# Substitutions in a nanobody against a bacterial methyltransferase domain

A surface that mixes acidic and hydrophobic side chains poses a chemical problem: a binder must cover the nonpolar groups while leaving the carboxylates solvated or paired. The target here was such a surface on a bacterial methylated-DNA-[protein]-cysteine S-methyltransferase DNA binding domain-containing protein. All structures and binding effects below were computed, not measured.

Target sequence: MAGRVSYARIYDVVRSIPEGRVATYGQVAALAGIPGHARQVGYALNALSDESGVPWQRVINARGEISKRMDPQYEWIQKTLLEEEGVEFDARGRVPLSKYRWQSGGATPDCSYPVRRQVLIPNSV

Starting nanobody: QLQLVESGGGLVQAGGSMRLSCAASRNFDDYPMGWHRQAPGKQRELVAKIIRGKPVYADSVKGRFTISRDNTKNTVYLQMNSLKVEDTAVYYCAAVETTEGRAYWGQGTQVTVSS

Co-folded model of the target and the binder:
């Protein structure tokens, strides 16, 4: 159920992001089973504590920007962690998503074709 | 916890040189490190950092400042040459612990460049 996914499921998705790659909040939400609920990912990441080991730095917005947090030092921390993983920021301070975005779905072409295969109830896929 | 202590600041005339040191209380070989500064009335800004073993500098200090690390002494240095009045600031050493994403900051050391 979209509004009831546990933070643990979100954290498991984030742990799956490879070193040197990034994912958007929306991408994480979709993989966690809550498509369209990117804000829930943000809440889950803000709730992280020092026992986590969750690579929260690998989650960025859809423009390739590091998200602002309540403590401004987190922007510097996130950028530093990503740079240590080999991620290069462009001149505008953005991560080039074409180069670094995690290809988690391996190009899932059926997401672009809503026509479902003929089951007894014809629905889009 | 990691503690960072800066030293080497003080008063220097424009055109002069100064070396800042940042001593860590324990091994920090795997920590990305950097120097920041904050001039009066300005926001804290990055001066220099070491990323994947390579130095990166702010444009305002390129060619004049050199960051280096001596892991045998758990120490990072900032060599500052050709100092300008505009370099006057409190200089802070910072490290990032990569597993938990935690930053550690020193207390700061004052650098004053007189004309």
């Amino acid at each position: 159920m979209a509004g009831r996914v546990s933070y643990a499921r979100i954290y498991d998705v984030v742990r799956s992001i490879p070193e040197g790659r990034v994912a958007t909040y929306g991408q994480v939400a979709a993989l966690a089973g809550i498509p369209g609920h990117a804000r829930q990912v943000g809440y889950a990441l803000n709730a992280l504590s020092d026992e986590s080991g969750v690579p929260w730095q690998r989650v960025i917005n859809a423009r390739g920007e590091i998200s602002k947090r309540m403590d401004p030092q987190y922007e510097w921390i996130q950028k530093t962690l990503l740079e240590e993983e080999g991620v290069e920021f462009d001149a505008r301070g953005r991560v080039p998503l074409s180069k670094y975005r995690w290809q988690s779905g391996g190009a899932t072409p059926d997401c672009s074709y809503p026509v479902r295969r003929q089951v007894l109830i014809p629905n889009s896929v | 916890q990691l503690q960072l202590v800066e030293s080497g600041g003080g008063l220097v005339q424009a055109g002069g040189s100064m070396r800042l040191s940042c001593a860590a209380s324990r091994n920090f070989d795997d920590y990305p490190m950097g120097w920041h500064r904050q001039a009066p009335g300005k926001q804290r800004e990055l001066v220099a950092k070491i990323i994947r073993g390579k130095p990166v500098y702010a444009d305002s200090v390129k060619g004049r400042f050199t960051i280096s690390r001596d892991n045998t002494k758990n120490t990072v240095y900032l060599q500052m040459n050709s100092l300008k009045v505009e370099d006057t600031a409190v200089y802070y050493c910072a490290a990032v612990e990569t597993t938990e994403g935690r930053a550690y900051w020193g207390q700061g050391t004052q650098v004053t460049v007189s004309s």

Numbering runs sequentially along each chain, without an antibody scheme, and CDR1 to CDR3 denote the nanobody's binding loops. Each round modified the working design, the best so far, and substitutions were carried forward only where stated.

## Round 1: I to Y at position 51, G to D at position 101

Binder I51 in CDR2 rested against target E83 and E84, while G101 in CDR3 grazed target W56, I77 and L81. Following these substitutions, the complex was predicted to be far less stable. No reliable pose emerged, so neither the added bulk nor the added charge could be singled out.

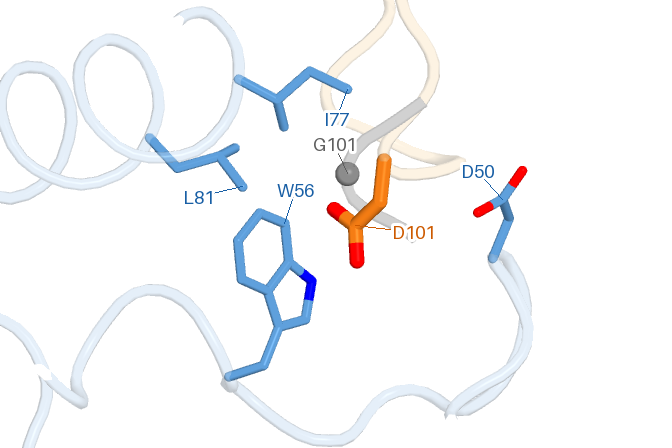
G to D at position 101, with the old residue gray, the new orange, and target D50, W56, I77 and L81 blue. Each close-up shows one of several predicted models, with close polar atoms joined by dashes; the text goes by what most predictions agree on, which may be fewer bonds.

## Round 2: G to R at position 101

Lacking a side chain, binder G101 only brushed target W56, I77 and L81. The variant was predicted to bind better and became the working design. R101 lay along target V54, P55, W56 and L81 and hydrogen-bonded to Q57. Its long aliphatic stem and polar tip probably gained enough to outweigh repulsion from nearby target R58.

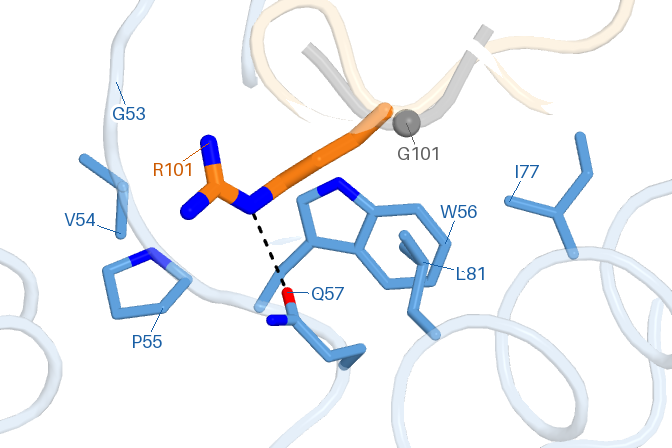
G to R at position 101, with target V54, P55, W56, Q57 and L81.

## Round 3: P to V at position 32, K to P at position 49, R to T at position 101

Binder P32 contacted target T80 and E84, K49 formed a salt bridge with target E83, and R101 covered target V54 to Q57 and L81. The computed effect was strongly unfavorable, with no dependable pose. Loss of the salt bridge or backbone distortion by proline may have contributed.

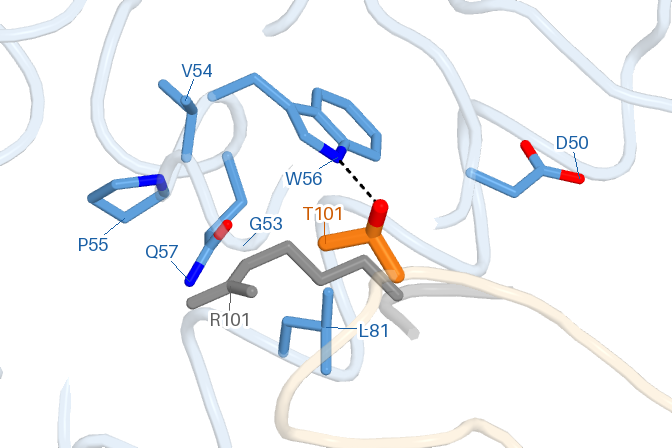
R to T at position 101, with target V54, P55, W56, Q57 and L81.

## Round 4: P to M at position 32, I to W at position 51, R to E at position 52

Binder P32 met target T80 and E84, I51 met target E83, and R52 touched target G86 and shared a backbone hydrogen bond with E84. When these substitutions were introduced, the modelled complex was much weaker. Its geometry was uncertain, but crowding and a new carboxylate beside target glutamates were plausible causes.

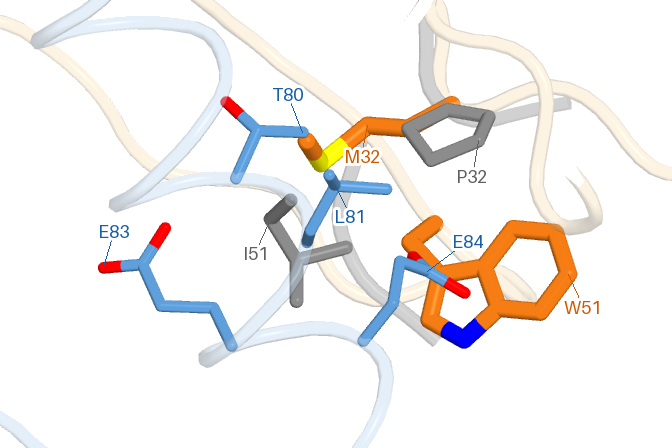
P to M at position 32 and I to W at position 51, overlaid on the earlier pose, with target T80, L81, E83 and E84.

## Round 5: K to L at position 49

Binder K49 in CDR2 paired with target E83. The variant's predicted affinity sank far below that of the working design. The nanobody adopted another pose, with L49 against target Q73 and W76, suggesting that the salt bridge had helped fix its orientation.

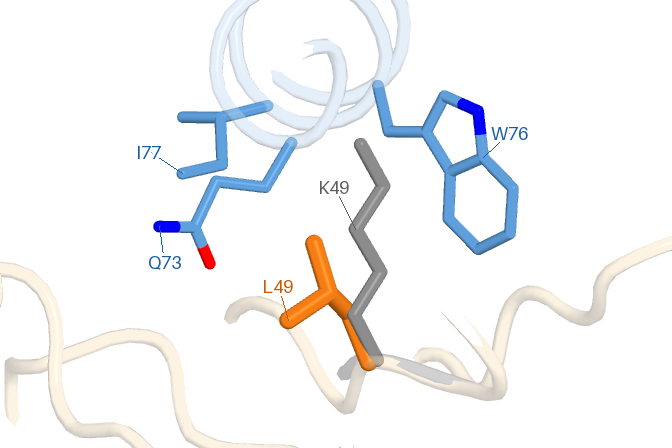
K to L at position 49, with the earlier binder overlaid on the new pose beside target Q73, W76 and I77.

## Round 6: V to Y at position 96, T to L at position 98, E to Y at position 100

In CDR3, V96 sat against target W76, T80 and L81, T98 against target L81, and E100 near target E51. The variant's computed affinity was much lower. No pose was trustworthy, although tyrosine may have been too large for the space that valine occupied.

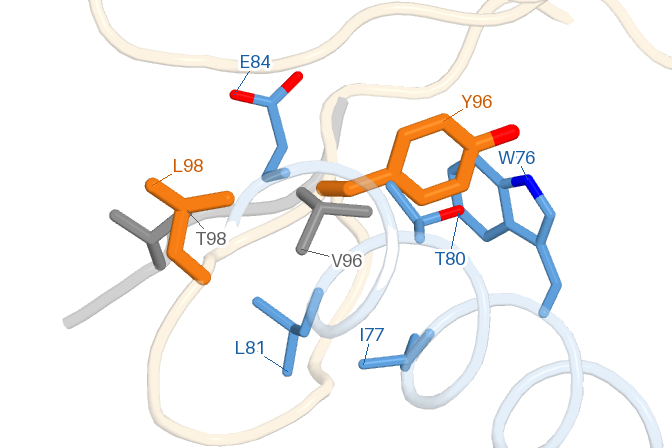
V to Y at position 96 and T to L at position 98, overlaid on the earlier pose, with target W76, T80 and L81.

## Round 7: I to H at position 50, A to K at position 94, V to A at position 96

Binder I50 grazed target E84, while A94 and V96 both contacted target W76. Following these substitutions, predicted stability fell sharply, and the binder could not be placed reliably. Adding charge and removing nonpolar surface beside the target's indole ring may both have been costly.

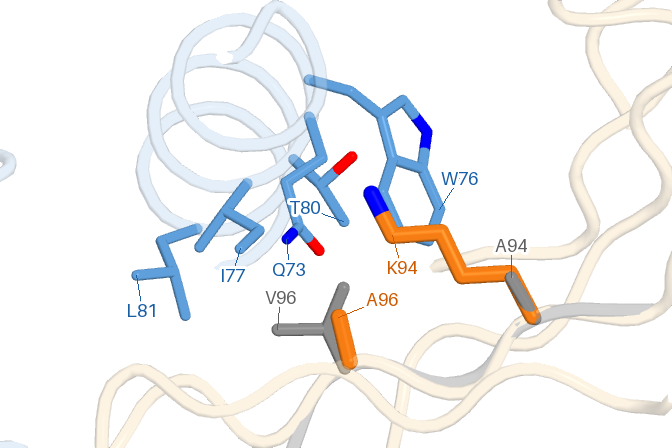
V to A at position 96 and A to K at position 94, overlaid on the earlier pose, with target Q73, W76, T80 and L81.

## Round 8: M to V at position 33, E to L at position 100

Binder M33 in CDR1 had no persistent target contact, and E100 lay near the like charge of target E51. The variant was expected to bind better, and both substitutions were kept. V33 made no steady contact, L100 skimmed target D50 and E51, and R101 gained packing against target Q57. Relief of repulsion was a likely reason, though position 33 may also have contributed.

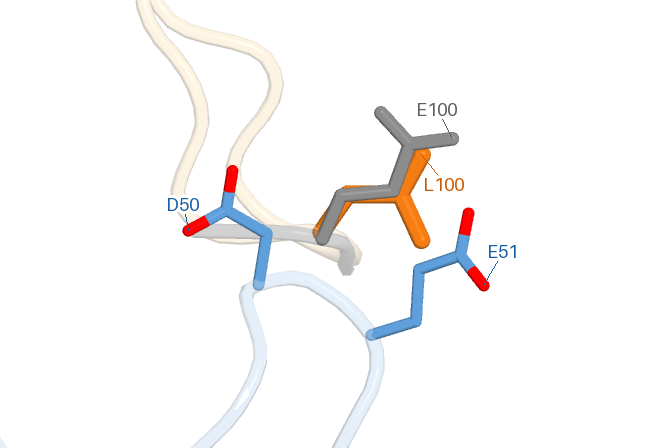
E to L at position 100, with target D50 and E51.

## Round 9: I to Y at position 51, A to V at position 95, R to H at position 101

Binder I51 contacted target E83 and E84, A95 grazed target W76, and R101 covered target P55 to Q57 and L81. The predicted effect was strongly unfavorable. Y51 hydrogen-bonded to target E84 and H101 to target W56 and Q57, while V95 made no steady contact. Binder P32 and R52 lost packing on target E84, although R52 gained a salt bridge to it. The new polar contacts apparently could not offset the disturbed fit.

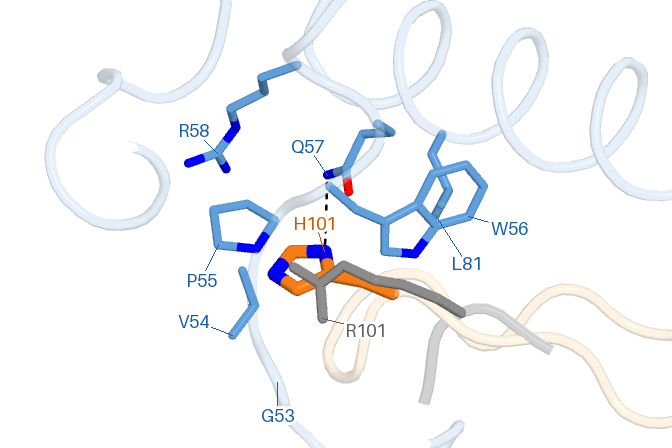
R to H at position 101, with target G53, P55, W56, Q57 and L81.

## Round 10: I to V at position 51, V to I at position 96

Binder I51 lay on target E83 and E84, and V96 on target W76, T80 and L81. With both substitutions introduced, the modelled complex was about as tight as before. Both positions kept their partners, and I96 added target I77, suggesting tolerance of small changes among branched side chains.

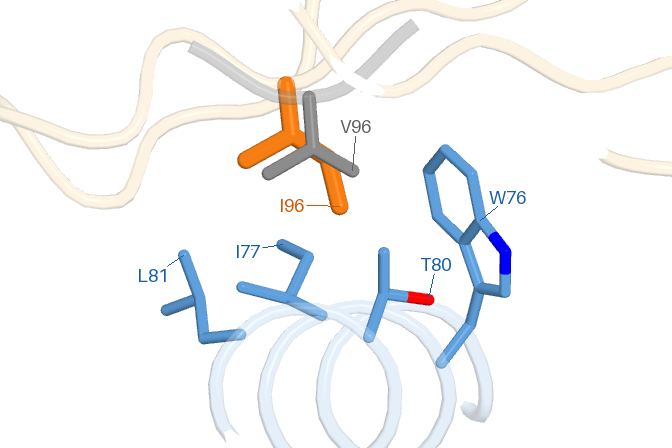
V to I at position 96, with target W76, I77, T80 and L81.

## Round 11: R to A at position 101, A to D at position 103

Binder R101 spanned target P55 to Q57 and L81, and A103 touched target W76 and I77. Predicted affinity dropped below that of the working design. A101 retained only target W56, D103 set a carboxylate against target W76 and I77, and R102 lost its salt bridge to target D50. Either lost packing or desolvation of the aspartate could explain the decline.

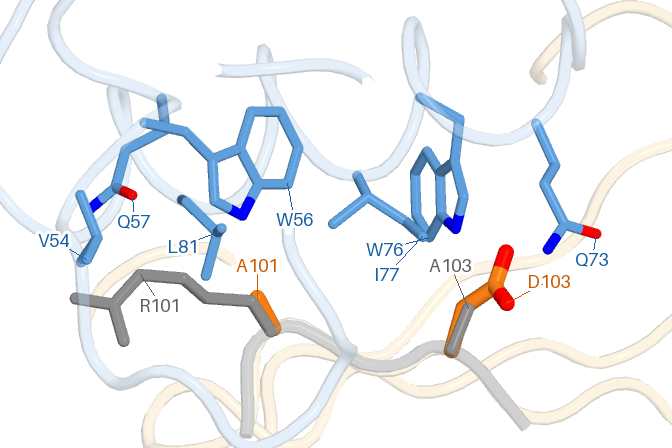
R to A at position 101 and A to D at position 103, with target W56, Q57, W76 and I77.

## Round 12: R to K at position 102

Binder R102 formed a salt bridge with target D50. The variant's computed affinity appeared about the same. K102 merely brushed target I77, so that bridge probably contributed little.

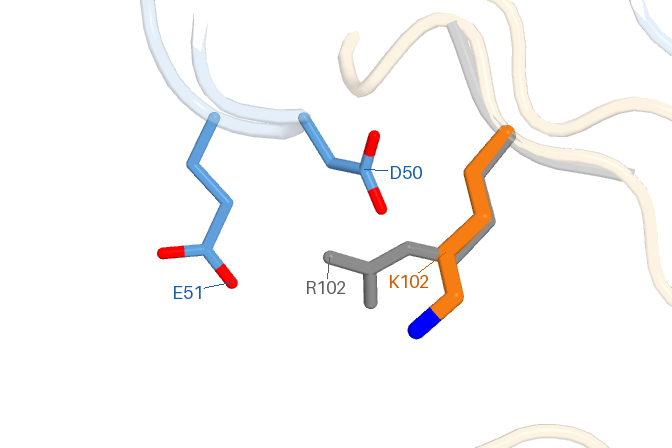
R to K at position 102, with target D50 and E51.

## Round 13: D to N at position 30, V to I at position 96, T to S at position 98

Binder D30 had no persistent contact, V96 met target W76, T80 and L81, and T98 met target L81. Following these substitutions, the complex was predicted to be more stable, and all three were kept. N30 grazed target E84, I96 exchanged target L81 for I77, and S98 hydrogen-bonded to target E84. Because I96 had appeared in a neutral pair in round 10, the new bond and reduced negative charge were likelier explanations, though neither was isolated.

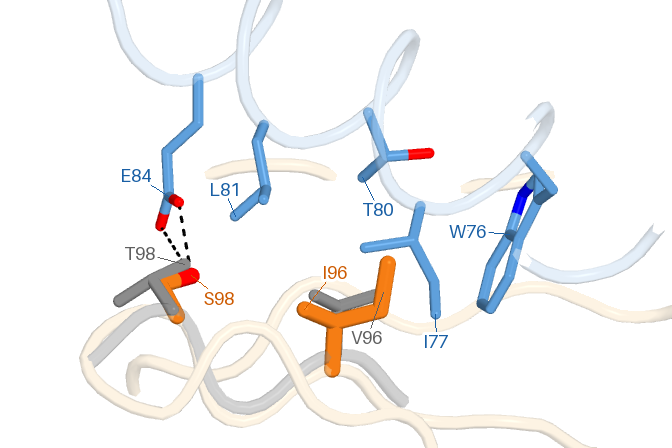
V to I at position 96 and T to S at position 98, with target W76, I77, T80, L81 and E84.

## Round 14: R to K at position 52, L to I at position 100

Binder R52 leaned on target E84 and hydrogen-bonded to its backbone, while L100 skimmed target D50. The variant was predicted to bind about equally well. K52 preserved the hydrogen bond and I100 remained peripheral, consistent with conservative exchanges.

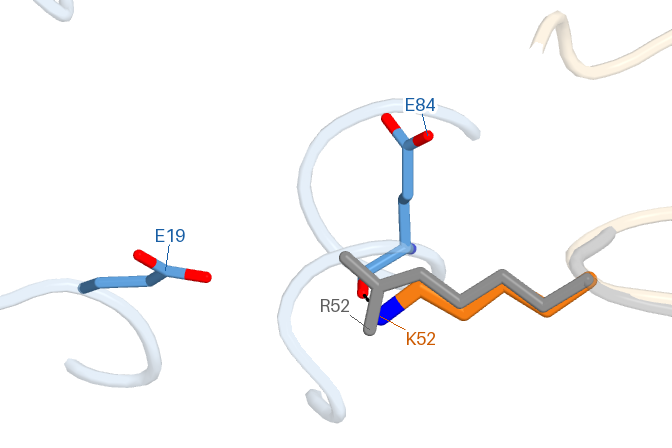
R to K at position 52, with target E19 and E84.

## Round 15: S to P at position 98, R to L at position 101

Binder S98 and R101 hydrogen-bonded to target E84 and Q57, respectively. The computed effect was unfavorable. P98 made no lasting contact, while L101 rested on target P55, Q57 and L81. Neither new side chain could donate a hydrogen bond, which may explain the loss.

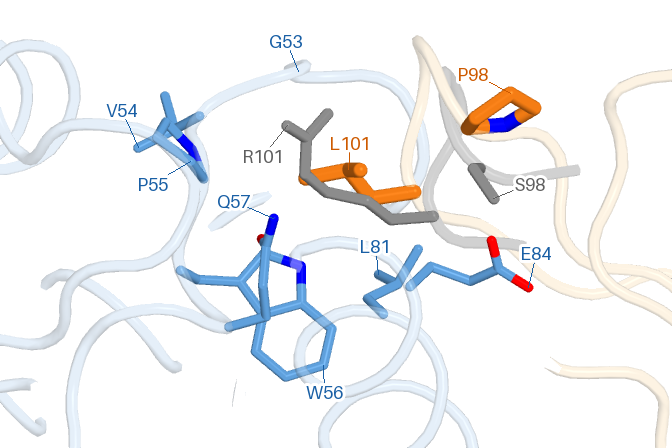
R to L at position 101 and S to P at position 98, with target P55, Q57, L81 and E84.

## Round 16: S to Y at position 98

Binder S98 hydrogen-bonded to target E84. When tyrosine was introduced, the modelled complex was weaker. Y98 instead bonded to target R58 and E85 and lay against L81 and E85. These added contacts did not explain the decline, which may have reflected losing the bond to target E84.

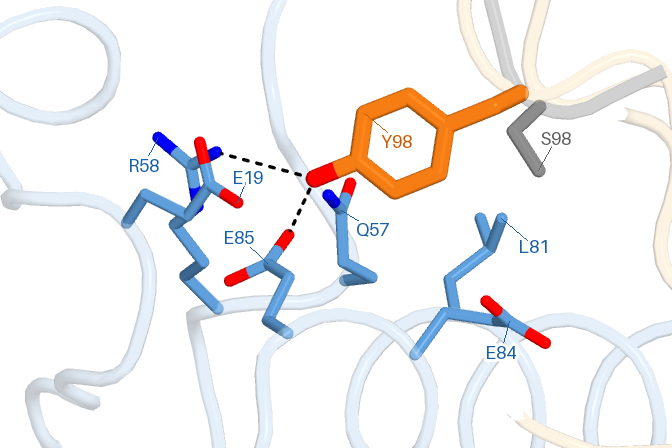
S to Y at position 98, with target R58, L81, E84 and E85.

## Round 17: P to L at position 55

The binder's own P55, in CDR2, had no steady target contact. Predicted affinity stayed roughly level with that of the working design. L55 also found no partner, as expected outside the interface.

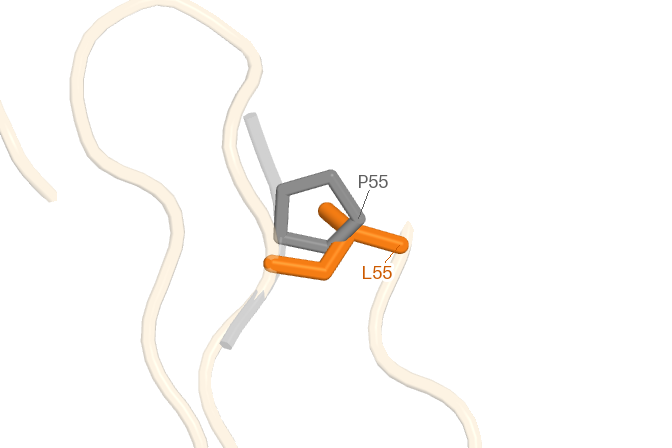
P to L at binder position 55, with no target residue near enough to draw.

## Round 18: G to S at position 34

Binder G34 in CDR1 lightly touched target W76. The variant's computed affinity was lower. S34 made the same marginal contact, so the contacts left this result unexplained.

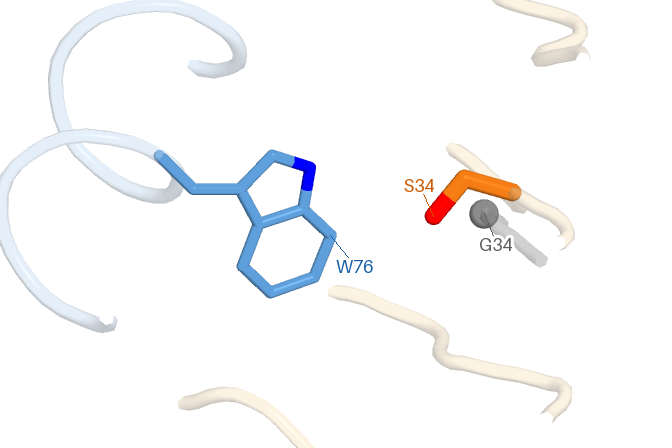
G to S at position 34, with target W76.

## Round 19: I to W at position 51, A to K at position 95

Binder I51 contacted target T80, E83 and E84, and A95 grazed target W76. Following these substitutions, the complex was predicted to be far less stable and had no reliable pose. Tryptophan may have crowded the target helix, or lysine may have disturbed the base of CDR3.

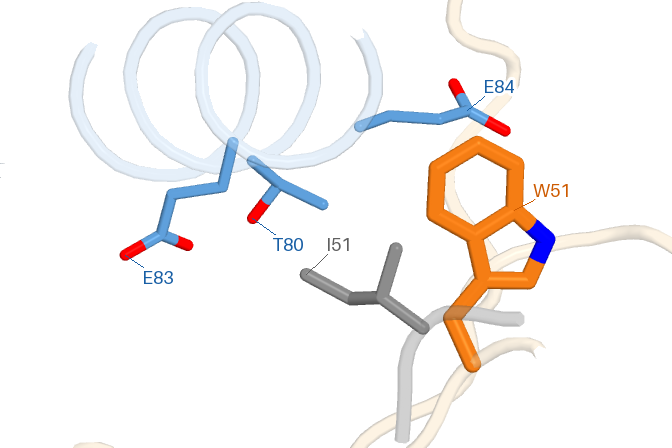
I to W at position 51, overlaid on the earlier pose, with target T80, E83 and E84.

## The final design and what the predictions favored

The round 13 design was the best overall, with predicted binding far better than at the start. It carried D to N at position 30, M to V at 33, V to I at 96, T to S at 98, E to L at 100 and G to R at 101.

Final sequence: QLQLVESGGGLVQAGGSMRLSCAASRNFDNYPVGWHRQAPGKQRELVAKIIRGKPVYADSVKGRFTISRDNTKNTVYLQMNSLKVEDTAVYYCAAIESTLRRAYWGQGTQVTVSS

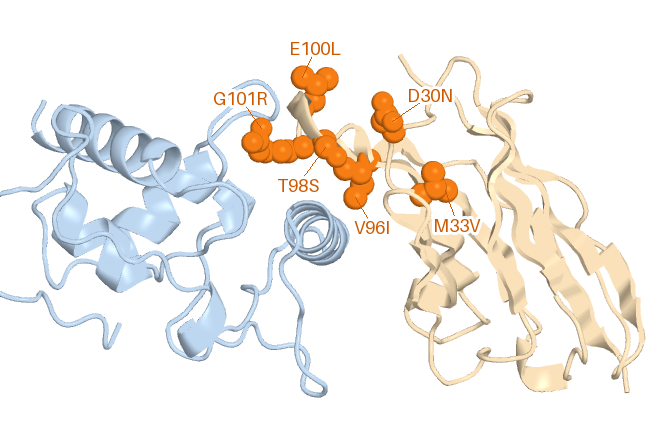
The final complex, with the target pale blue, the binder pale orange and side chains differing from the start as orange spheres.

The predictions favored a close-fitting, uncharged cover for target W76, I77 and T80, supplied by binder P32, H36, L46, A94, A103, W105 and isoleucine or valine at 96. Around it, they favored polar partners: K49 for target E83, arginine or lysine at 52 and a small hydrogen-bond donor at 98 for target E84, and R101 along the target's P55 to Q57 segment. An uncharged residue suited position 100, glycine was preferred to serine at 34, and positions 55 and 102 tolerated the changes tried.

The clearest substitutions to avoid were leucine at 49 and tyrosine at 98, each of which weakened predicted binding alone. Aromatic residues at 51 or 96, lysine at 94 or 95, and acidic residues at 52, 101 or 103 also accompanied predicted losses, although these were tested only in combination with other substitutions.